A leucine on a target loop, with an arginine right beside it, is the landmark of this site on an archaeal THUMP domain-containing protein. The starting design, a 63-residue minibinder, lays its first helix against that pair and runs a strand alongside a target strand. All structures and outcomes here are computed rather than measured.

Target: MDEMEHYNLLVTYHPTRAGLAEKEVRKRVEEAGERVEELVNSCISGVFCVEVSGDVKQLVSDIREEFWEDPGMLTHTFHWMPVDRWVKANVEDMTDAARELAEGIEETERWMMHMHKRRHDMTSEELVLALTEPISKGKVDLRNPDKIIAVEVLGGMAGMSLVTRDQVIDANRMRQEIGIPIVY

Starting binder: MLSEEEQIKELFKEIARLYFPDLDDFEEVFKKYGDRYIFIVEDKRGDEIVFFERAADLDFERR

This is the structural model for those sequences.
């Protein structure tokens, strides 16, 4: 469990293209001036757990800005999410983490929670209700959030972060925004 | 005139299409718990994306 804590980035890819996706991650991280210290392709459901050097949120933001100018730079990876916290995937620990992350949401800001849950016994209703109940500040806005509480449930662990829209990549969502075909 | 629940469900579908452009291949779950609404999209592998909204925060005047 503690071995997950040094991974500061999650990158999703199509499971049949892991080799190409790994090359893409390494290339784009290195082009952005950082290093891939570790990348594990044994994560569940087509997810790399990655340790990168430097400021991971700035790294993802820089790659995201380049993608707007050259969407062809990401063709084998889909979702790039920085990770602030790793916790055990249970209601108590995840709620504590969500409360702490929500401290970064200002009273006047708009926010959303974006949860991916993969192979976990708890129901998604139970999780999202528990995690969001103590967060009364701000306004929930699914279209134009200032802040996103991102939650990735990966078996017995959950990676969680507080990011702006500029600090996370969803390549197909971005393709749709500029009117180019999505990649499968 | 759409009811509150209908408006919230349409919002959820709009957002979900940003992640899953063809929702016809996925299972959708929409539920209400007091003033909170939950929307779950499940692919064929059982992976889920989950959204929620608070009714008081909904802004029906879009720009």
């Amino acid at each position: 469990m503690d071995e997950m804590e040094h991974y500061n980035l999650l990158v999703t890819y199509h499971p049949t293209r892991a080799g190409l996706a790994e090359k893409e991650v390494r290339k784009r991280v290195e082009e952005a001036g950082e290093r891939v210290e570790e990348l594990v392709n044994s994560c569940i459901s087509g997810v790399f757990c990655v340790e990168v050097s430097g400021d991971v949120k700035q790294l993802v933001s820089d790659i995201r800005e380049e993608f707007w100018e050259d969407p062809g730079m990401l063709t084998h990876t889909f979702h790039w999410m920085p990770v602030d916290r790793w916790v055990k995937a249970n209601v108590e620990d995840m709620t504590d983490a969500a409360r702490e992350l929500a401290e970064g949401i200002e009273e006047t800001e708009r926010w959303m929670m974006h949860m991916h849950k993969r192979r976990h016994d708890m129901t998604s209703e139970e999780l999202v209700l528990a995690l969001t109940e103590p967060i009364s500040k701000g306004k929930v806005d699914l279209r134009n959030p200032d802040k996103i509480i991102a939650v990735e449930v990966l078996g017995g662990m959950a990676g969680m972060s507080l990011v702006t829209r500029d600090q996370v990549i969803d390549a197909n969502r971005m393709r749709q925004e500029i009117g180019i075909p999505i990649v499968y | 005139m759409l009811s509150e629940e209908e408006q919230i469900k349409e919002l959820f579908k709009e957002i979900a299409r940003l992640y899953f452009p063809d929702l016809d291949d996925f299972e959708e779950v929409f539920k209400k718990y007091g003033d909170r609404y939950i929307f779950i999209v499940e692919d064929k592998r059982g992976d889920e994306i989950v959204f929620f909204e608070r009714a008081a925060d909904l802004d029906f005047e879009r720009r």

Each round changes the parent, meaning the best binder so far.

## Round 1: Leu11Phe

Modelled with the target, the Leu11Phe variant appears to be a stronger binder. Leu11, in the first helix, touches the target's Leu142 and Arg143, whereas Phe11 rests on Leu142 alone. Nearby, binder Tyr19 picks up a hydrogen bond to the Leu142 backbone. The larger ring plausibly covers the hydrophobic leucine better. This variant becomes the parent.

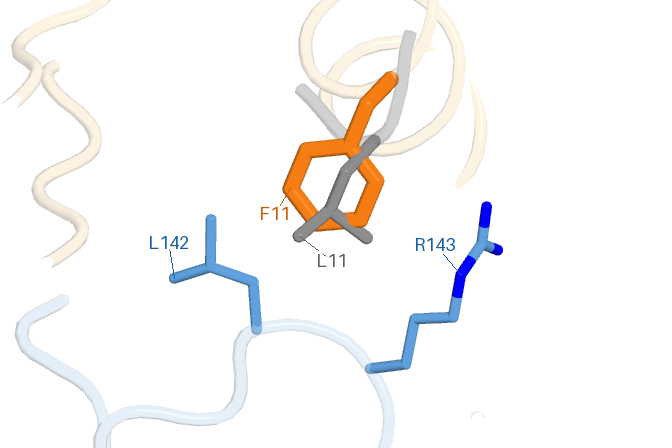
Leu11Phe beside target Leu142 and Arg143, with the old side chain gray, the new one orange and target residues blue. Throughout, dashed lines are the polar contacts of just the one model drawn; some don't hold up in repeat predictions, and the text doesn't count them.

## Round 2: Phe20Met + Gly46Ala + Glu48Asp

If the binder takes on Phe20Met + Gly46Ala + Glu48Asp, its engagement with the target will likely be severely impaired. No reliable bound arrangement emerges. In the parent, loop residue Phe20 touches target His114, while third-strand Glu48 makes a salt bridge to target Lys117 and a hydrogen bond to target Ser124. Aspartate may be too short for that job, and alanine may crowd the glycine's spot, but the effects cannot be separated.

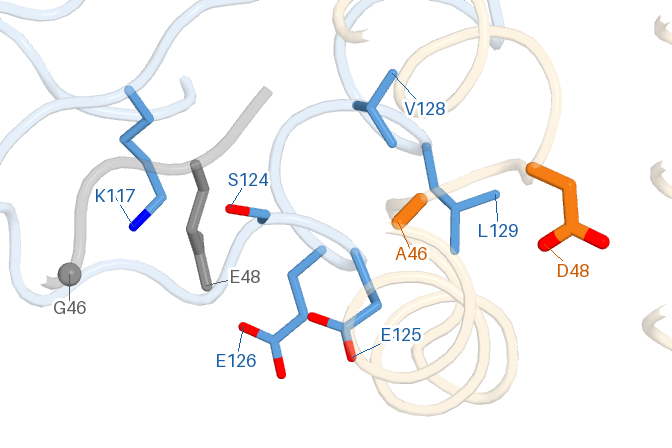
Glu48Asp and Gly46Ala, laid onto the parent's pose near target Lys117, Ser124 and Glu125.

## Round 3: Ile15Val

In the Ile15Val variant, predicted recognition of the target is poorer than in the parent. Ile15, in the first helix, reaches both Leu142 and Arg143 on the target, and valine keeps only Leu142. Being one carbon shorter probably leaves the patch less well filled.

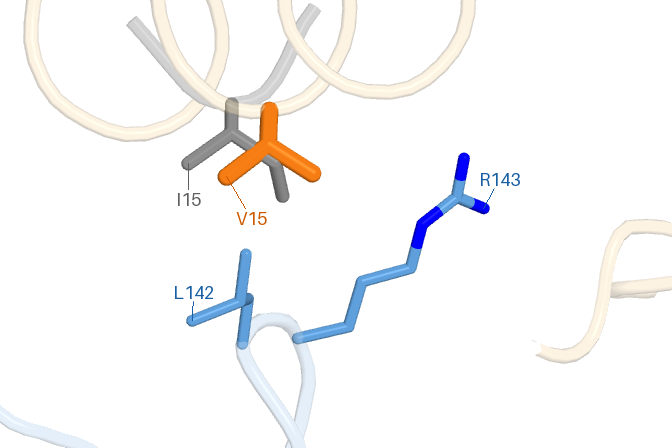
Ile15Val with target Leu142 and Arg143.

## Round 4: Glu53Gln

With the parent as the baseline, Glu53Gln keeps predicted affinity about level. Either side chain on the third strand lies against target Val140, so the charge seems dispensable. Binder Tyr19 trades its contacts with target Met112 and the Leu142 backbone for one with Asp170, at no apparent net cost. The parent stays.

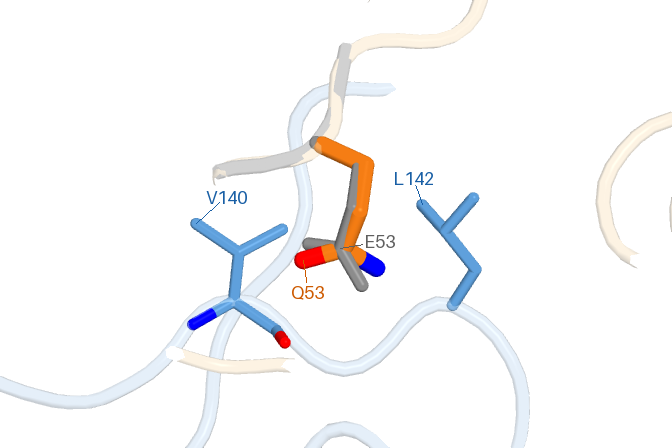
Glu53Gln with target Val140 and Leu142.

## Round 5: Leu18Lys

Relative to the parent, Leu18Lys is expected to reduce binding. Leu18, in the first helix, leans on target Arg173. Lysine keeps that contact but brings its own positive charge close to the arginine, and repulsion is the likely cost.

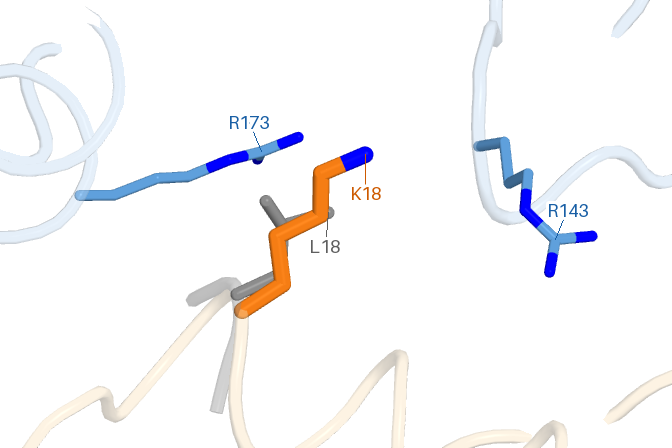
Leu18Lys with target Arg143 and Arg173.

## Round 6: Phe52Trp

With Phe52Trp, the design likely ranks far below the parent as a binder. Phe52, on the third strand, nestles among target Trp111, Val128, Thr132 and Val140, and tryptophan touches the same four. Elsewhere, binder Tyr19, Phe20 and Ile38 each lose a contact. My inference is that the larger ring overfills this pocket and nudges the binder out of place.

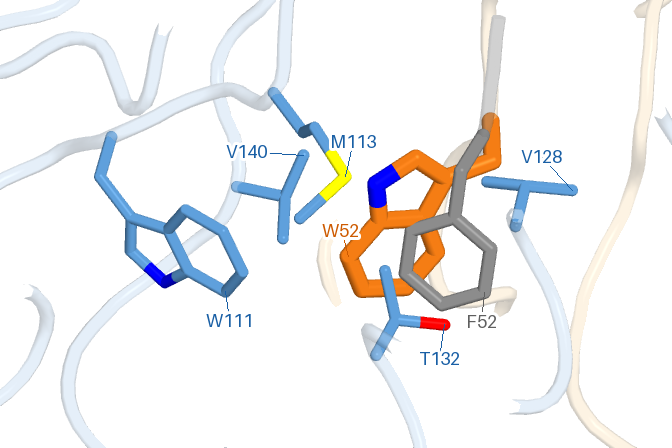
Phe52Trp among target Trp111, Met113, Val128, Thr132 and Val140.

## Round 7: Glu61Asp

The modelled Glu61Asp variant seems no different as a binder. Neither acid holds a lasting contact with the target from this loop near the binder's C-terminus, so shortening it presumably matters little. It is not carried forward.

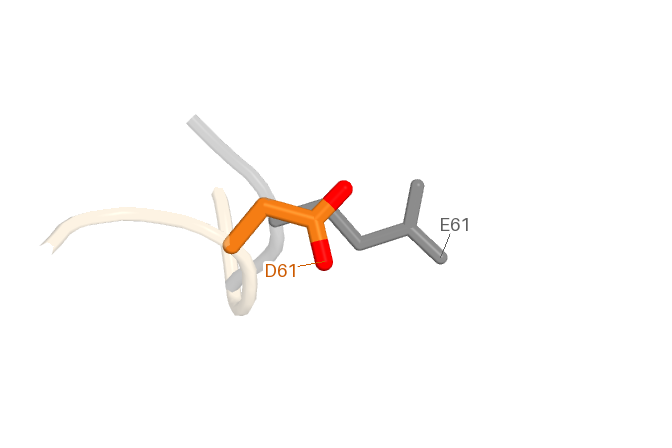
Glu61Asp, with no target residue close enough to draw.

## Round 8: Ile15Val + Ile49Leu + Phe52Trp

Adding Ile15Val + Ile49Leu + Phe52Trp will likely impair engagement badly. Val15 again loses target Arg143, and Trp52 occupies the same pocket as before. On the third strand, Leu49 touches target His116 just as isoleucine does. The valine and tryptophan each hurt alone, so this says little about Leu49.

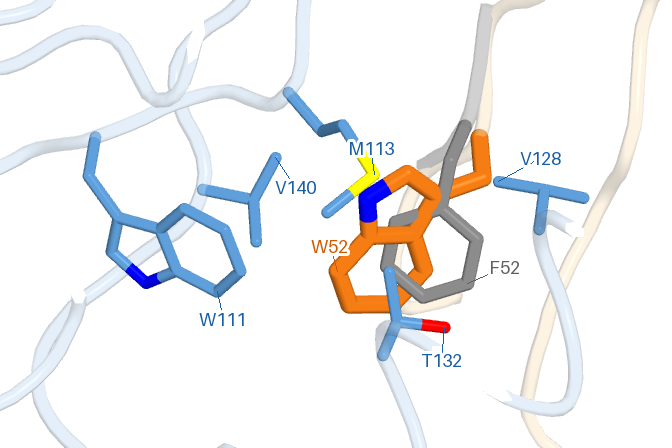
Phe52Trp in the triple variant, among target Trp111, Met113, Val128, Thr132 and Val140.

## Round 9: Ile40Leu + Gly46Ala + Arg54Pro

With Ile40Leu + Gly46Ala + Arg54Pro, predicted recognition is far poorer, and the binder finds no convincing placement. In the parent, second-strand Ile40 lies against target Ser124 and Glu125, and third-strand Arg54 hydrogen-bonds to the target backbone from Ile135 to Gly138. Proline cannot donate those bonds and fits strands poorly. Still, Gly46Ala is in both variants that lack a clear pose, so the blame is unresolved.

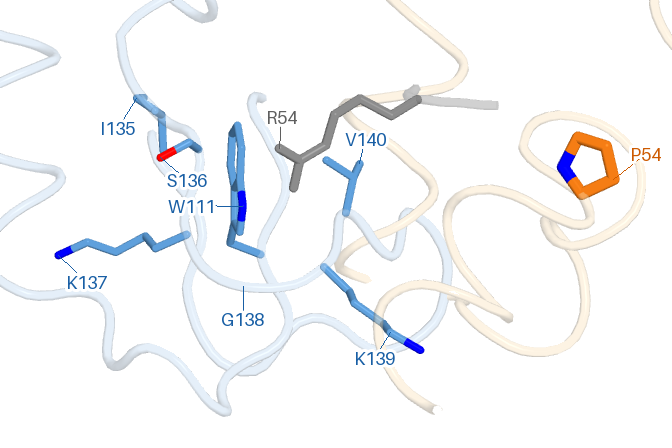
Arg54Pro, laid onto the parent's pose near target Trp111 and the loop from Ile135 to Val140.

## Round 10: Glu48Arg

Against the parent, Glu48Arg lowers predicted affinity. The backbone hydrogen bond to target Lys117 survives, but the salt bridge gives way to two neighbouring positive charges, and the hydrogen bond to target Ser124 goes. Strand pairing apparently works best here with an acidic side chain backing it up.

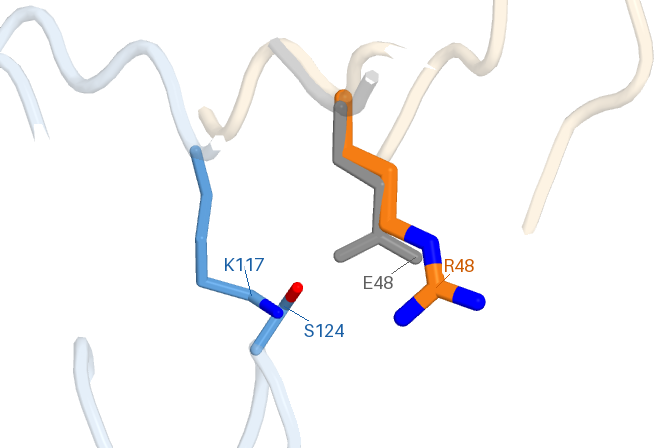
Glu48Arg with target Lys117 and Ser124.

## Round 11: Ile15Val + Asp22Asn + Arg36Val

The expected effect of Ile15Val + Asp22Asn + Arg36Val is to reduce binding. Val15 drops target Arg143, and Asn22 loses the loop's contact with target Tyr184. On the second strand, Val36 still touches target Leu129 but cannot keep arginine's salt bridge to Glu133. Since Ile15Val hurts by itself, the value of that bridge remains open.

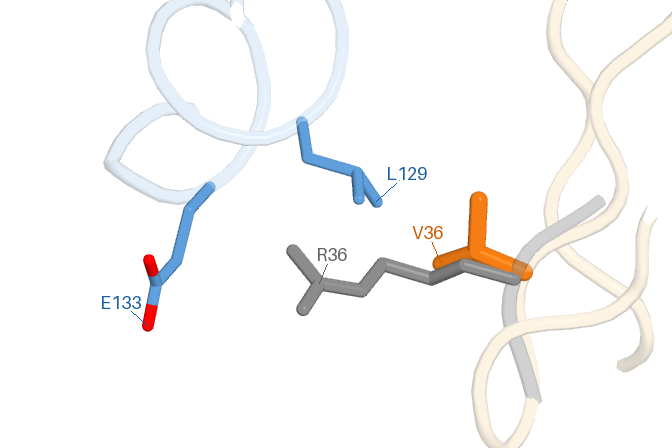
Arg36Val with target Leu129 and Glu133.

## Round 12: Gly46Trp

Gly46Trp likely puts the design far below the parent as a binder. Gly46, on the third strand, only grazes target Lys117, and tryptophan merely brushes Lys117, Arg118 and Arg119. Binder Tyr19 and Arg54 each lose a hydrogen bond. The local contacts do not explain so large a drop, but the binder may need glycine's backbone freedom here, which would also fit both Gly46Ala variants.

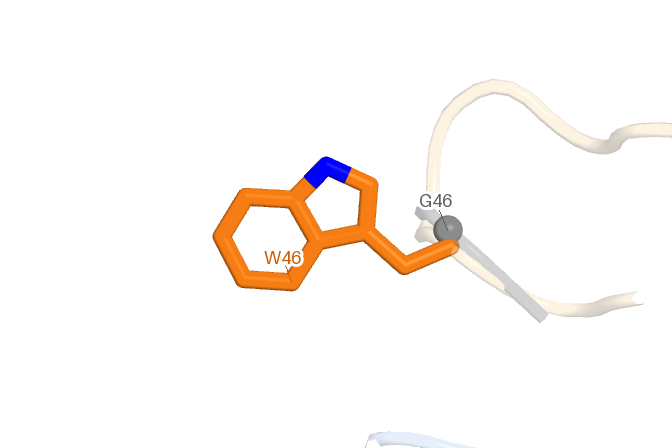
Gly46Trp, with no target residue near enough to be shown.

## Round 13: Phe20Arg

In the modelled complex, the Phe20Arg variant looks about as good a binder as the parent. Arginine gives up the ring's contact with target His114 and finds no stable replacement. That contact seems to be worth little, which makes Phe20Met a less likely culprit in round 2. The parent is kept.

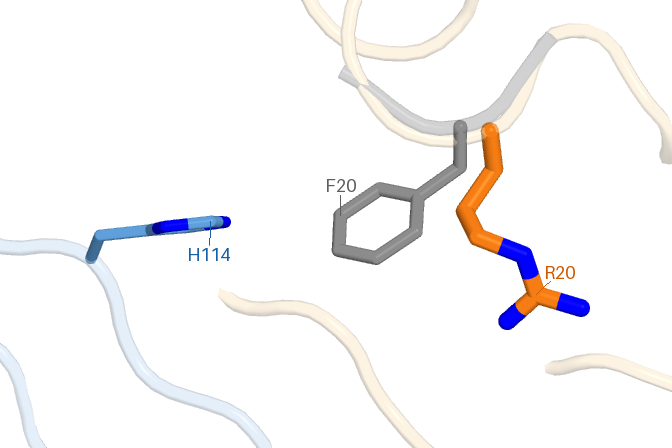
Phe20Arg with target His114.

## Round 14: Asp22Asn + Glu53Gln + Arg54Phe

If the binder takes on Asp22Asn + Glu53Gln + Arg54Phe, engagement will likely be impaired. Gln53 and Phe54 both still touch target Val140, but the ring cannot make arginine's hydrogen bonds to the target backbone at Ile135 to Gly138. With Glu53Gln neutral alone, those lost bonds are my leading suspect, although Asn22 also lets go of target Tyr184.

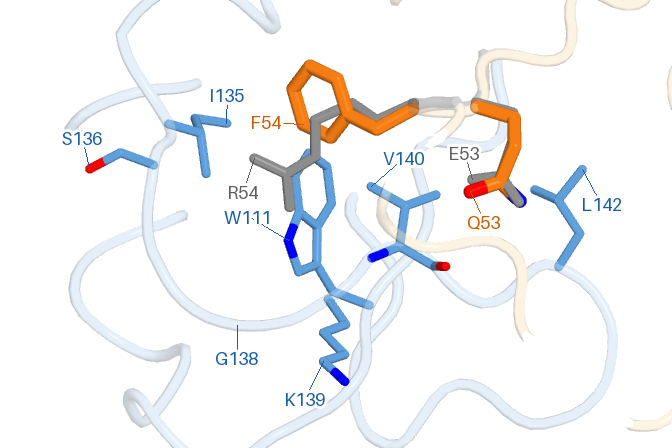
Arg54Phe and Glu53Gln near target Trp111, Ile135, Gly138, Val140 and Leu142.

## Round 15: Glu28Thr + Tyr33Arg + Glu53Gln

In the Glu28Thr + Tyr33Arg + Glu53Gln variant, predicted recognition improves over the parent. On the first strand, Tyr33 lies against target Glu125 and Leu129, and arginine keeps the Leu129 contact while forming a salt bridge with Glu125. Position 28 stays clear of the target, and Gln53 still touches Val140. The new bridge is a plausible explanation, but no variant isolates it. All three changes go into the new parent.

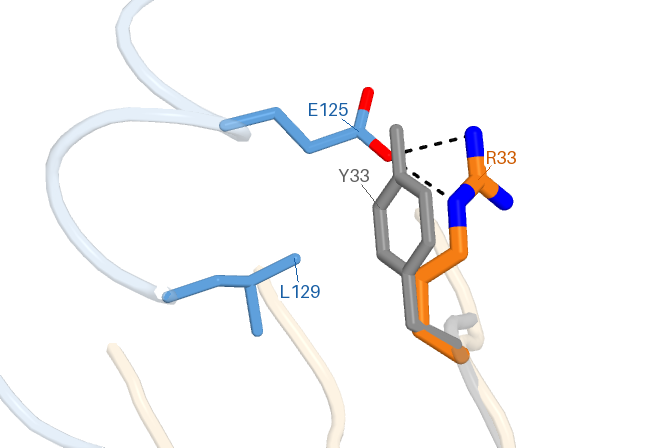
Tyr33Arg with target Glu125 and Leu129.

## Round 16: Leu2Lys + Leu18Lys + Asp24Glu

With the new parent as the baseline, Leu2Lys + Leu18Lys + Asp24Glu lowers predicted affinity. Leu18 rests on target Arg173 and has a backbone hydrogen bond to Gln176, whereas Lys18 loses that bond and only skims target Arg143 and Arg173. The other changes are in loops, where Lys2 makes no lasting contact and Glu24 just reaches target Tyr184. Round 5 points to Lys18 as the likely cause.

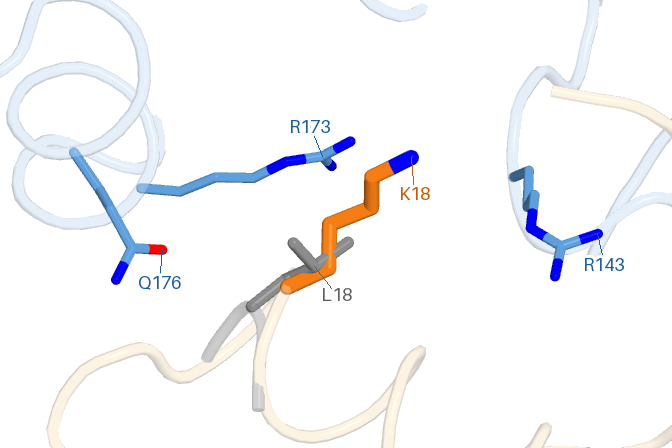
Leu18Lys with target Arg143, Arg173 and Gln176.

## Round 17: Leu18Glu

Leu18Glu is expected to do essentially nothing to binding. Glutamate replaces leucine's packing on target Arg173 with salt bridges to both Arg143 and Arg173, and keeps the backbone bond to Gln176. The cost of pulling a charge out of water may cancel the gain. Leu18 stays.

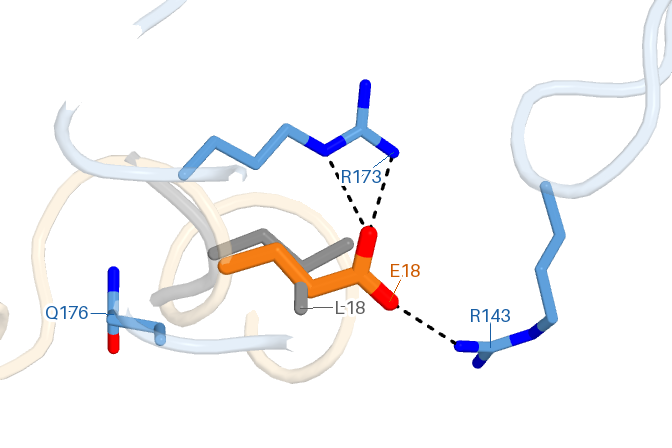
Leu18Glu with target Arg143, Arg173 and Gln176.

## Round 18: Phe52Ser

With Phe52Ser, the design likely ranks below the parent as a binder. Phenylalanine spans target Val128, Thr132 and Val140, while serine reaches only Val128. The small polar side chain probably leaves the pocket underfilled, though it costs less than tryptophan did on the earlier parent.

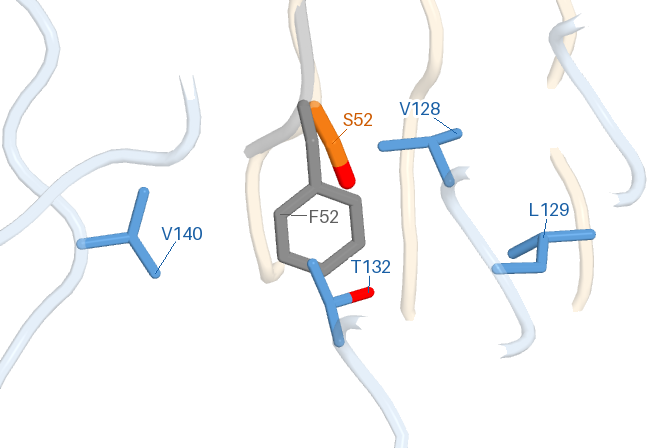
Phe52Ser with target Val128, Leu129, Thr132 and Val140.

## The best design and what the predictions favor

The best design is the round 15 variant, carrying Leu11Phe + Glu28Thr + Tyr33Arg + Glu53Gln. It is predicted to bind far better than the start, with a confidently modelled interface.

Final binder: MLSEEEQIKEFFKEIARLYFPDLDDFETVFKKRGDRYIFIVEDKRGDEIVFFQRAADLDFERR

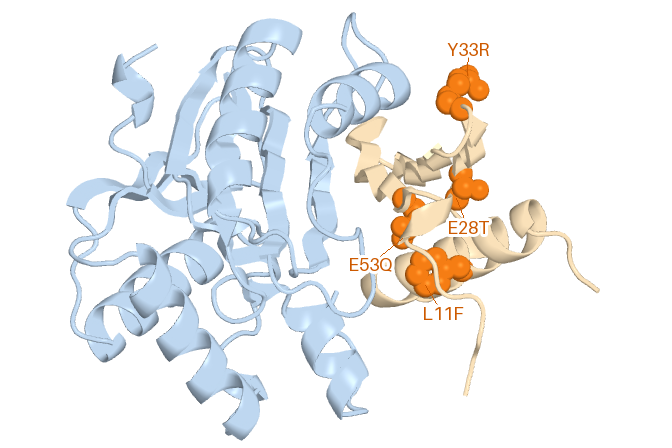
The final complex, with the target pale blue, the binder pale orange and side chains that differ from the start as orange spheres.

The predictions favor well-fitted hydrophobic side chains in two places. Binder Phe11, Phe12 and Ile15 cover target Leu142, with phenylalanine preferred over leucine at 11 and isoleucine over valine at 15. Binder Phe52 fills the pocket formed by target Val128, Thr132 and Val140, where both tryptophan and serine fall short.

The binder's third strand pairs with the target's through the backbones of Glu48 and Val50. The models favor an acid at 48, facing target Lys117, and leucine or glutamate at 18, facing target Arg173. Less directly, they support Arg33 against target Glu125 and Arg54 for bonding to the target's loop backbone. Binder positions 20, 53 and 61 tolerate the changes tried singly.

For predicted binding, avoid positive charge at binder positions 18 and 48, shrinking Ile15, resizing Phe52 or replacing Gly46.